# Designing a minibinder for an ABC transporter ATP-binding protein

Exposed β-strands pose a double chemical problem: their backbones need hydrogen-bond partners, while their side chains mix greasy patches with charges that are costly to bury. That is the site here, on an inner membrane ABC transporter ATP-binding protein from Enterobacteriaceae. All structures and binding effects below are computed, not measured.

Target sequence: MSQTPLIKSGLLKEIICKALPLPVDDKSLSEVLHQVGLGKLAARIHDHDRWGDILSSGEKQRIALARLILRRPKWIFLDETTSHLEEQEAIRLLRLVREKLPTSGVIMVTHQPGVWNLADDICDISTVL

Starting binder, 63 residues: MKLASFSKNAEEVPYETLKNAPDIDYVGSEEIDDETYEKKKQSFLDLNKKALEKAGFKFKKPV

In silico complex, binder last:
């Protein structure tokens, strides 16, 4: 199941929570939305709208990270997951993921240098092609 | 571009163990359907396996 599914029209809570393994109550969803920087959406989780057209690429990336926190996977592969976000925000969000999912393994490919400083191990892959 | 691991207190894990782990989330930069997701997840592992093996980096698993 894609963890960055195509966001279409519909009820925002249902779009965000699509295919999550457990029901998510409104309080938990609102809290994670605030934490990922989508606090403005927390009041709108019961709104029906054309969310695929309304949400920016960066907001969609934040939703993908919110879904990740709610799913609590054991292994997390991040492939340029914060590419539409400013570097300081990418750093904050990665720290949040590590805080919320401390027992999960995280492997990330990125060219945002500030993110590299958070890593336990790094490998330069830009010259290996 | 760099591959970074963020798994404190992790053990080294063989690639075949990681590749076949049942509880993996892949999150790319773009919205994708389920078929494309499986292809991209596999491609991510394949590309990074070769680079990591060449550089000597091993995958870590969470404690």
């Amino acid at each position: 199941m894609s963890q960055t599914p195509l966001i279409k029209s519909g009820l925002l809570k249902e779009i965000i929570c699509k295919a999550l393994p457990l029901p998510v109550d409104d309080k938990s969803l609102s809290e994670v939305l605030h934490q990922v920087g989508l606090g403005k959406l927390a009041a709108r989780i019961h709104d029906h709208d054309r969310w695929g057209d309304i949400l920016s690429s960066g907001e969609k990336q934040r939703i993908a990270l919110a879904r990740l926190i709610l799913r609590r996977p054991k292994w997390i592969f991040l492939d340029e997951t914060t590419s539409h976000l400013e570097e300081q925000e990418a750093i904050r969000l990665l720290r949040l993921v590590r805080e919320k999912l401390p027992t999960s393994g995280v492997i990330m490919v990125t060219h945002q240098p500030g993110v590299w400083n958070l890593a336990d191990d790094i490998c330069d892959i830009s010259t290996v092609l | 571009m760099k591959l970074a691991s963020f798994s404190k207190n992790a053990e080294e894990v063989p690639y075949e163990t990681l590749k076949n782990a049942p509880d993996i989330d892949y999150v790319g930069s773009e919205e994708i359907d389920d078929e494309t997701y499986e292809k991209k997840k596999q491609s991510f592992l394949d590309l990074n396996k070769k680079a990591l093996e060449k550089a000597g980096f091993k995958f870590k698993k969470p404690v």

The binder pairs its first strand with the target around M108 and C123, lays its third along target W75 to D79, and rests its second helix nearby. Substitutions always refer to the binder, and each round builds on the current lead, the best design so far.

## Round 1: F44L and F59Y

Seemingly, this variant's predicted affinity is lower than the starting design's. Binder F44, in the second helix, spans target F77, D79, I107 and V109, whereas leucine reaches only F77. Loop position 59 keeps target I107 with either ring. The smaller residue at 44 is the likelier culprit, though neither substitution is isolated.

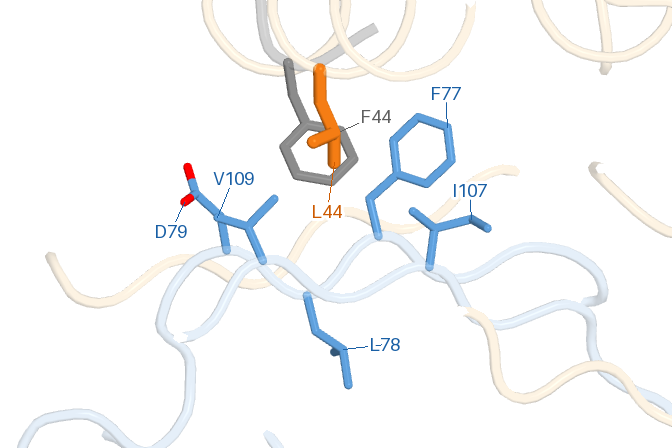
F44L beside target F77, D79, I107 and V109, with the old side chain gray, the new one orange and the target blue. In every panel, a dashed line is a polar contact in that particular model; some don't hold up in repeat predictions, and the text doesn't count them.

## Round 2: A4L and S5N

The binder bearing A4L and S5N is predicted to engage the target more tightly than the starting design does. Both positions keep their first-strand backbone hydrogen bonds. Leucine adds contact with target T110, V115, W116, A119 and I122, plausibly filling a hydrophobic space that alanine cannot, while asparagine settles against target D121. The pair carries forward as the current lead.

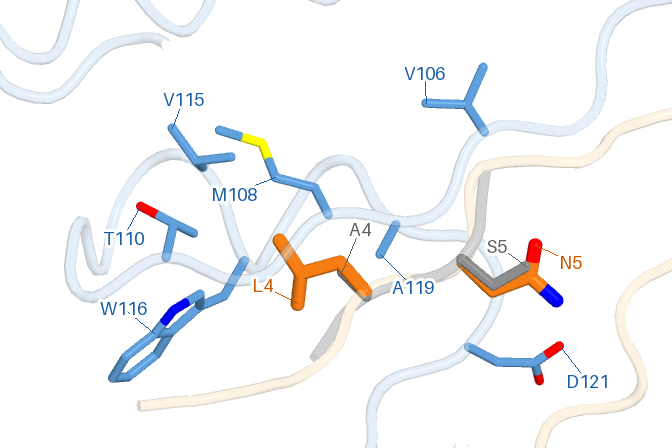
A4L and S5N among target V115, W116, A119 and D121.

## Round 3: D25E and K61L

Against the current lead, D25E and K61L are predicted to make a far better binder. In the third strand, glutamate preserves aspartate's salt bridge to target R71 and its backbone pairing. In the fourth, lysine has no stable contact, but leucine lies against target K74 and W75. That nonpolar contact may explain the gain, though credit is shared. Both substitutions join the current lead.

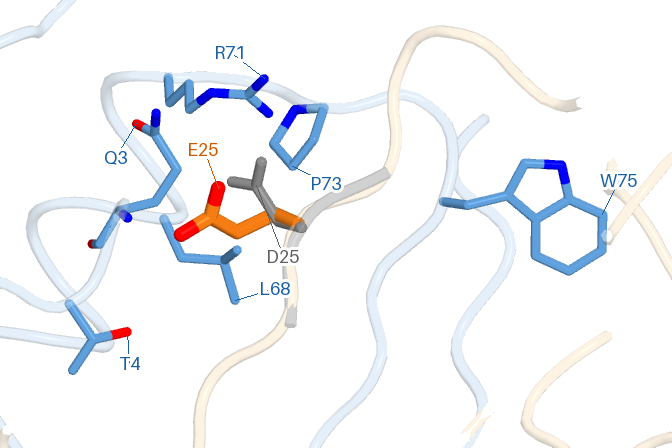
D25E near target L68, R71 and P73.

## Round 4: G28P and L45F

Scoring G28P with L45F suggests much poorer binding. Loop glycine 28 only grazes target D79 and T81; proline meets target T4 but restricts the backbone. Helix position 45 touches target F77 either way, so the added bulk buys no new partner, and binder V13 loses target W75.

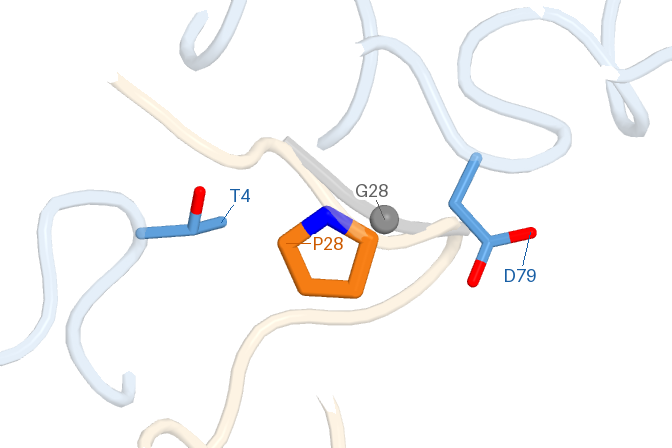
G28P near target T4 and D79.

## Round 5: G28P and D34E

This variant's computed affinity is far below the current lead's. Proline, like glycine, just brushes the target. Binder D34, in the second helix, touches target M1 and S2 and hydrogen-bonds to the S2 backbone. Glutamate loses all of this, so length may matter even with charge preserved.

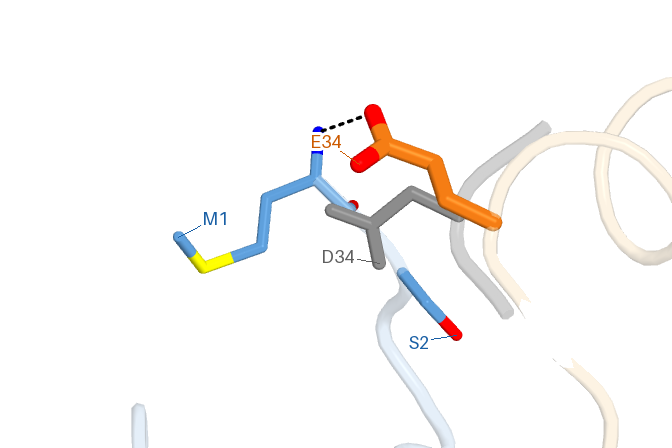
D34E beside target M1 and S2.

## Round 6: A21S and S43E

With A21S and S43E, the modelled binder holds the target much less tightly. Loop position 21 skims target W75 before and after, and helix position 43 makes no lasting contact. Binder M1 loses target I125, but the local contacts don't explain so large a drop.

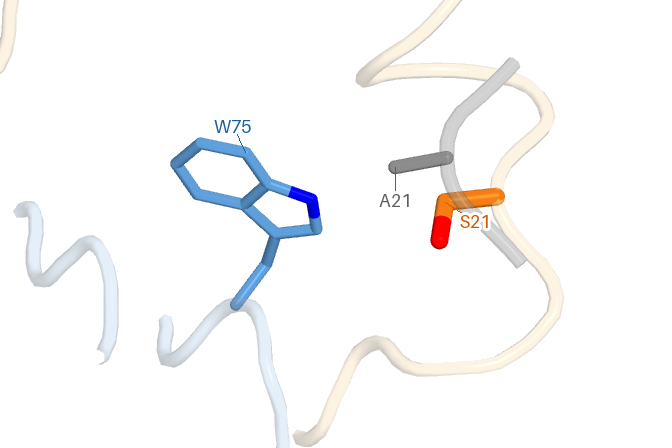
A21S near target W75.

## Round 7: G28P and N48I

This pair is predicted to leave a poorer binder than the current lead. Isoleucine in the second helix keeps asparagine's contact with target I107 and adds F77. Proline reaches target T4, but binder I32 loses its backbone bond there, as in round 5, hinting that proline disturbs the loop.

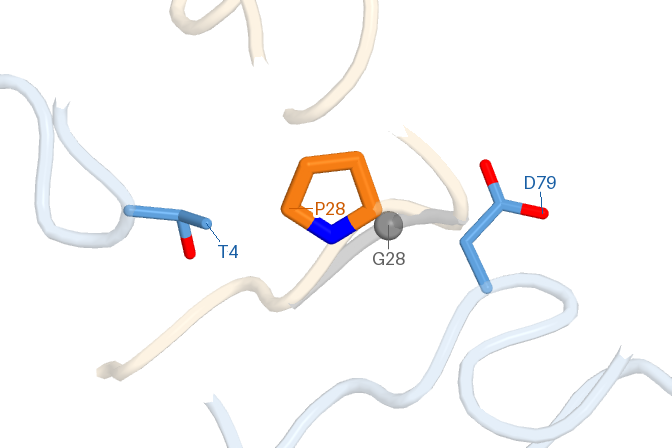
G28P beside target T4 and D79.

## Round 8: L45F and N48I

Calculations for L45F with N48I suggest much weaker binding. Position 45 stays on target F77, position 48 moves from target I107 to F77, and binder Y26 loses that same ring. Crowding around it is a possible cause.

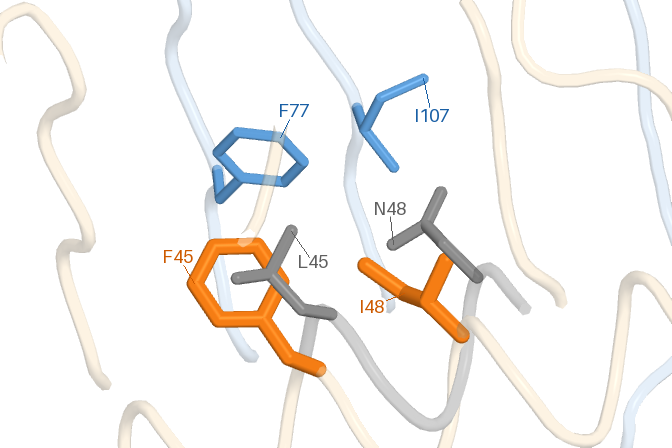
N48I and L45F around target F77 and I107.

## Round 9: S7A and L45F

Predicted affinity for this variant falls far short of the current lead's. Loop position 7 bonds to target D120 through its backbone, which alanine preserves. Phenylalanine still touches target F77, but binder K41 no longer does. L45F has now fared badly with three different partners, casting suspicion on its bulk.

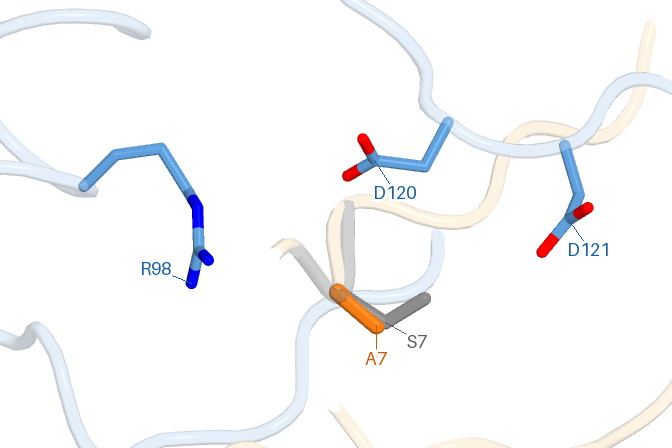
S7A near target R98, D120 and D121.

## Round 10: Y26L and L45V

The binder carrying Y26L and L45V is expected to grip far less tightly. Third-strand Y26 rests on target F77 and hydrogen-bonds to target D79 and T4. Leucine, lacking the ring and hydroxyl, retains only F77, which position 45 also keeps. Lost polar bonding probably contributes.

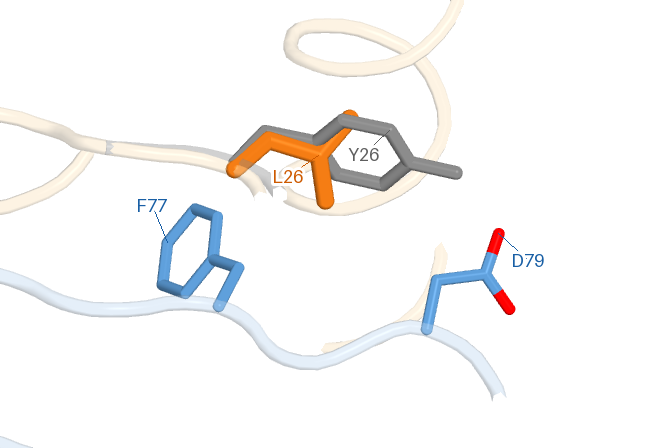
Y26L beside target F77 and D79.

## Round 11: K54I and L61F

Against the current lead, these substitutions are predicted to give a much poorer binder. Helix position 54 still touches target V128, and position 61 still touches target K74 and W75. Extra hydrophobicity finds no new partners, but the size of the loss is unexplained.

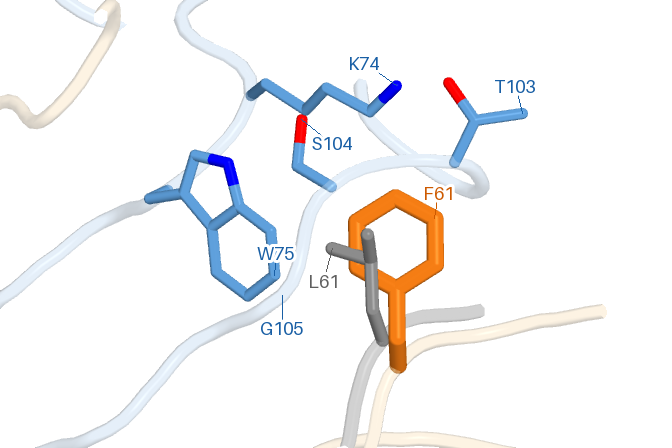
L61F beside target K74 and W75.

## Round 12: F57Y and L61E

Scoring F57Y with L61E points to much poorer binding. Loop residue F57 covers target D121, I122 and C123, while tyrosine keeps only D121. Glutamate keeps leucine's neighbours and forms a salt bridge with target K74, which apparently cannot rescue the pair.

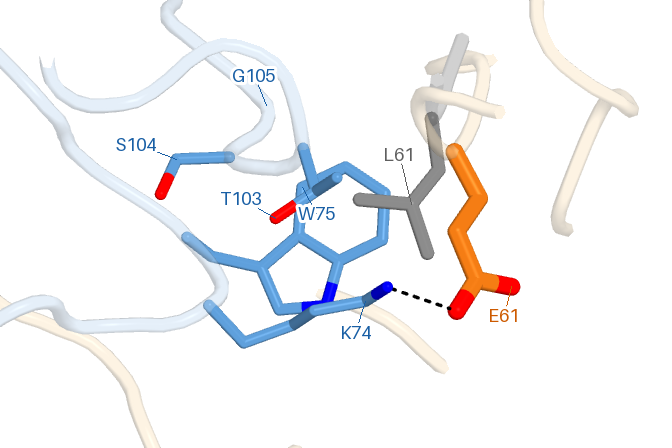
L61E beside target K74 and W75.

## Round 13: E25M and L61E

This variant's modelled affinity is far lower than the current lead's. Methionine keeps the strand pairing and touches target R67 and R71, but being neutral, it forfeits the R71 salt bridge. Glutamate 61 this time holds no stable contact. Either loss could matter.

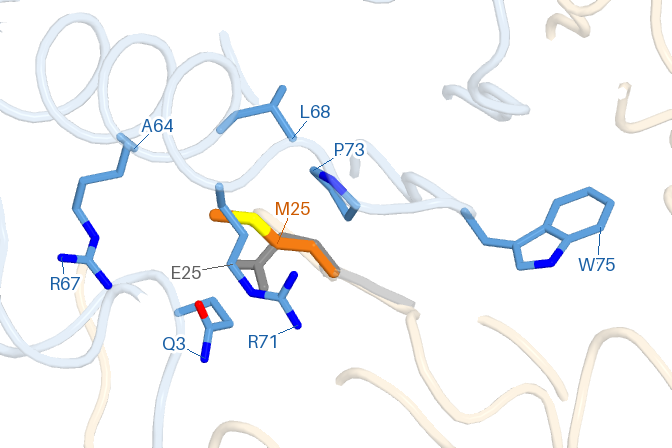
E25M among target R67, L68, R71 and P73.

## Round 14: N5D and L18F

With N5D and L18F, the binder is predicted to engage much less tightly. Aspartate retains the backbone bonds but sets a negative charge beside target D121, probably causing repulsion. In the first helix, phenylalanine keeps target W75 and F77 but misses leucine's contact with I107.

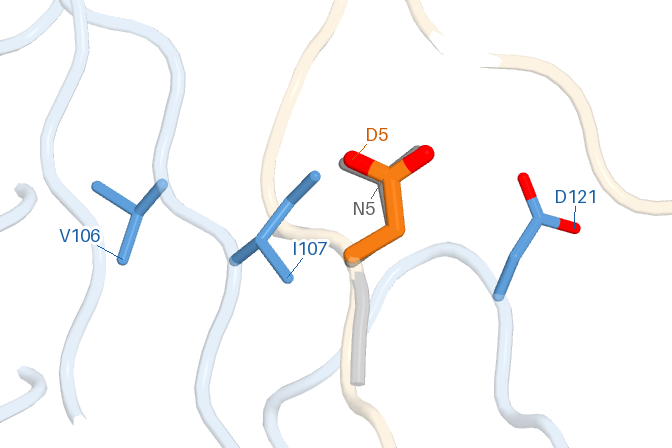
N5D near target I107 and D121.

## Round 15: E38L and N48H

These substitutions are predicted to leave a poorer binder. Helix position 38 gives up its faint contact with target M1, and position 48 trades target I107 for V109 and I125. Binder D34 also loses its hold on target S2, which may contribute.

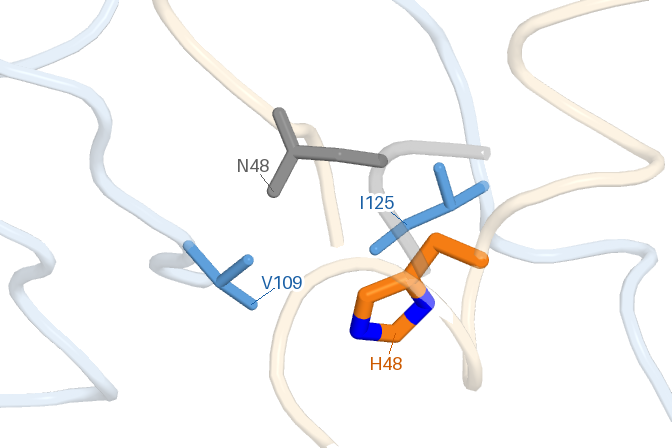
N48H near target V109 and I125, with the old binder overlaid on the new pose.

## Round 16: F6A and Y37R

Modelling F6A with Y37R suggests far weaker binding. First-strand F6 nestles among target R98, V106, M108, V115, L118 and A119. Alanine lies against only V106 and M108, likely leaving a cavity. Arginine in the second helix keeps target S2 and Q3 and adds a hydrogen bond to the target M1 backbone.

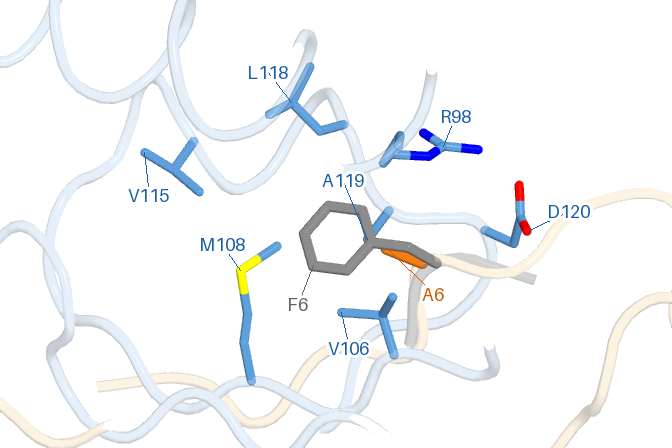
F6A among target R98, V106, M108, V115 and L118.

## Round 17: F44I and L45P

Computed affinity here is far below the current lead's. Isoleucine, like leucine in round 1, keeps only target F77 from the broad patch under binder F44. Proline loses F77 and, lacking an amide hydrogen, may also distort the helix.

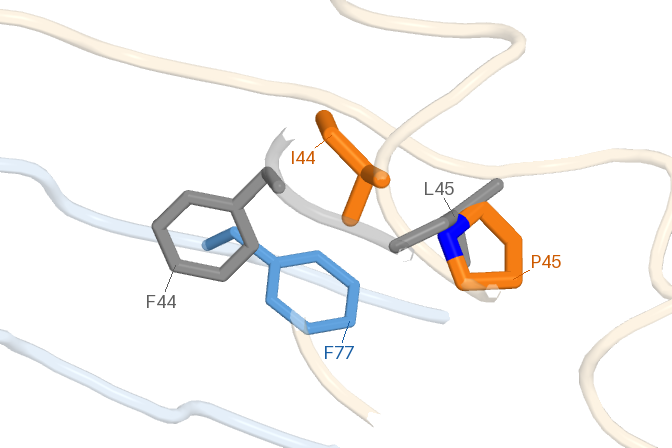
F44I and L45P near target F77, with the old binder overlaid on the new pose.

## Round 18: D34Q and P62L

The binder bearing D34Q and P62L is expected to hold on much less tightly. Glutamine, like glutamate earlier, loses target M1 and S2, again suggesting that position 34 needs a short side chain. Fourth-strand proline fits against target P102, T103 and S104, while leucine keeps only T103.

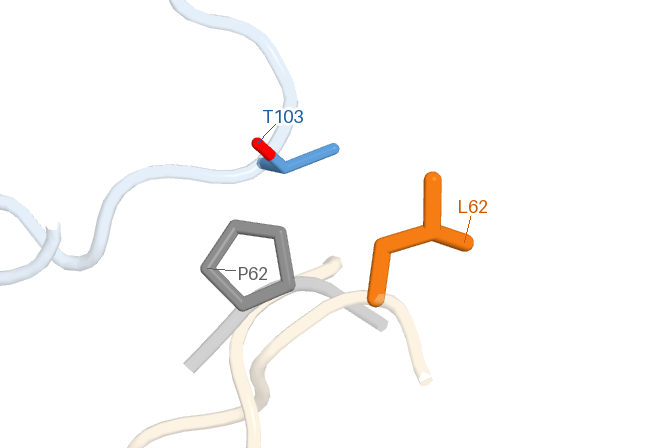
P62L beside target T103, with the old binder overlaid on the new pose.

## Round 19: F6M and I32V

Against the current lead, this pair is predicted to make a poorer binder. Methionine stays in the pocket, exchanging target V115 and A119 for L94 and I122, while binder S7 and K8 lose their bonds to target D120. Loop position 32 keeps its backbone bonds to target S2 and T4. The drop is milder than in round 16, consistent with pocket filling, though the accompanying substitutions differ.

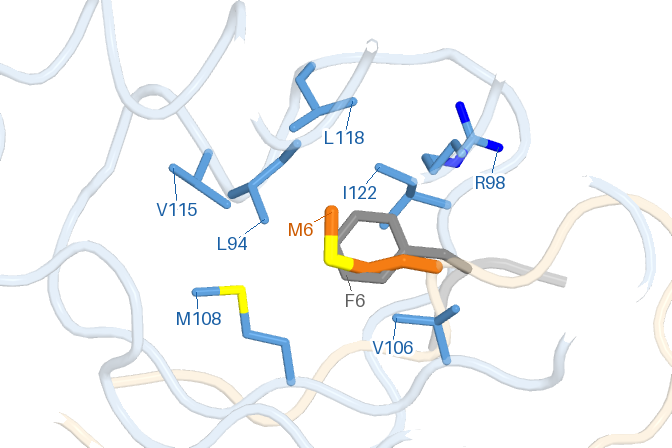
F6M among target L94, R98, M108, L118 and I122.

## What this target wants

The best design is the round 3 lead, carrying A4L, S5N, D25E and K61L. It is predicted to bind far better than the start, with a confidently modelled interface.

Final sequence: MKLLNFSKNAEEVPYETLKNAPDIEYVGSEEIDDETYEKKKQSFLDLNKKALEKAGFKFKLPV

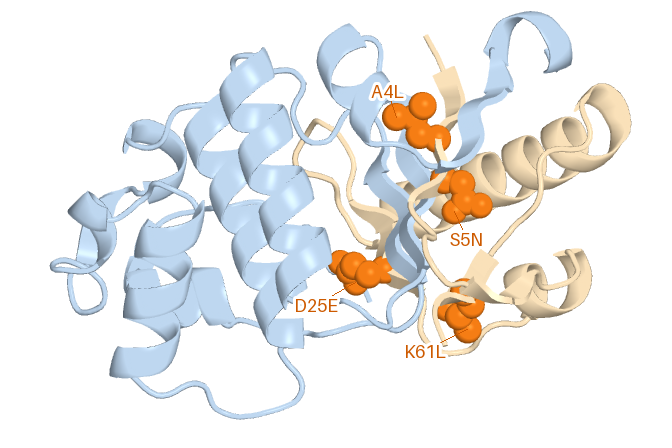
The final complex, with the target pale blue, the binder pale orange and the side chains that differ from the start as orange spheres.

The predictions favor backbone pairing through the binder's first and third strands, backed by well-fitted hydrophobic side chains. Binder L4 and F6 fill the region around target V115, F44 spans target F77 to V109, and L61 lies against target K74 and W75. Leucine at binder 18 and 45, phenylalanine at 57 and proline at 62 complete the packing.

For polar contacts, they favor an acid at binder 25 facing target R71, tyrosine at 26 for target D79, a short aspartate at 34 for target S2, and a neutral residue at 5 beside target D121.

They argue against shrinking binder F6 or F44, proline at 28, replacing L45 or L61, and lengthening D34. Since every substitution is tested in a pair, these position-by-position preferences remain inferences.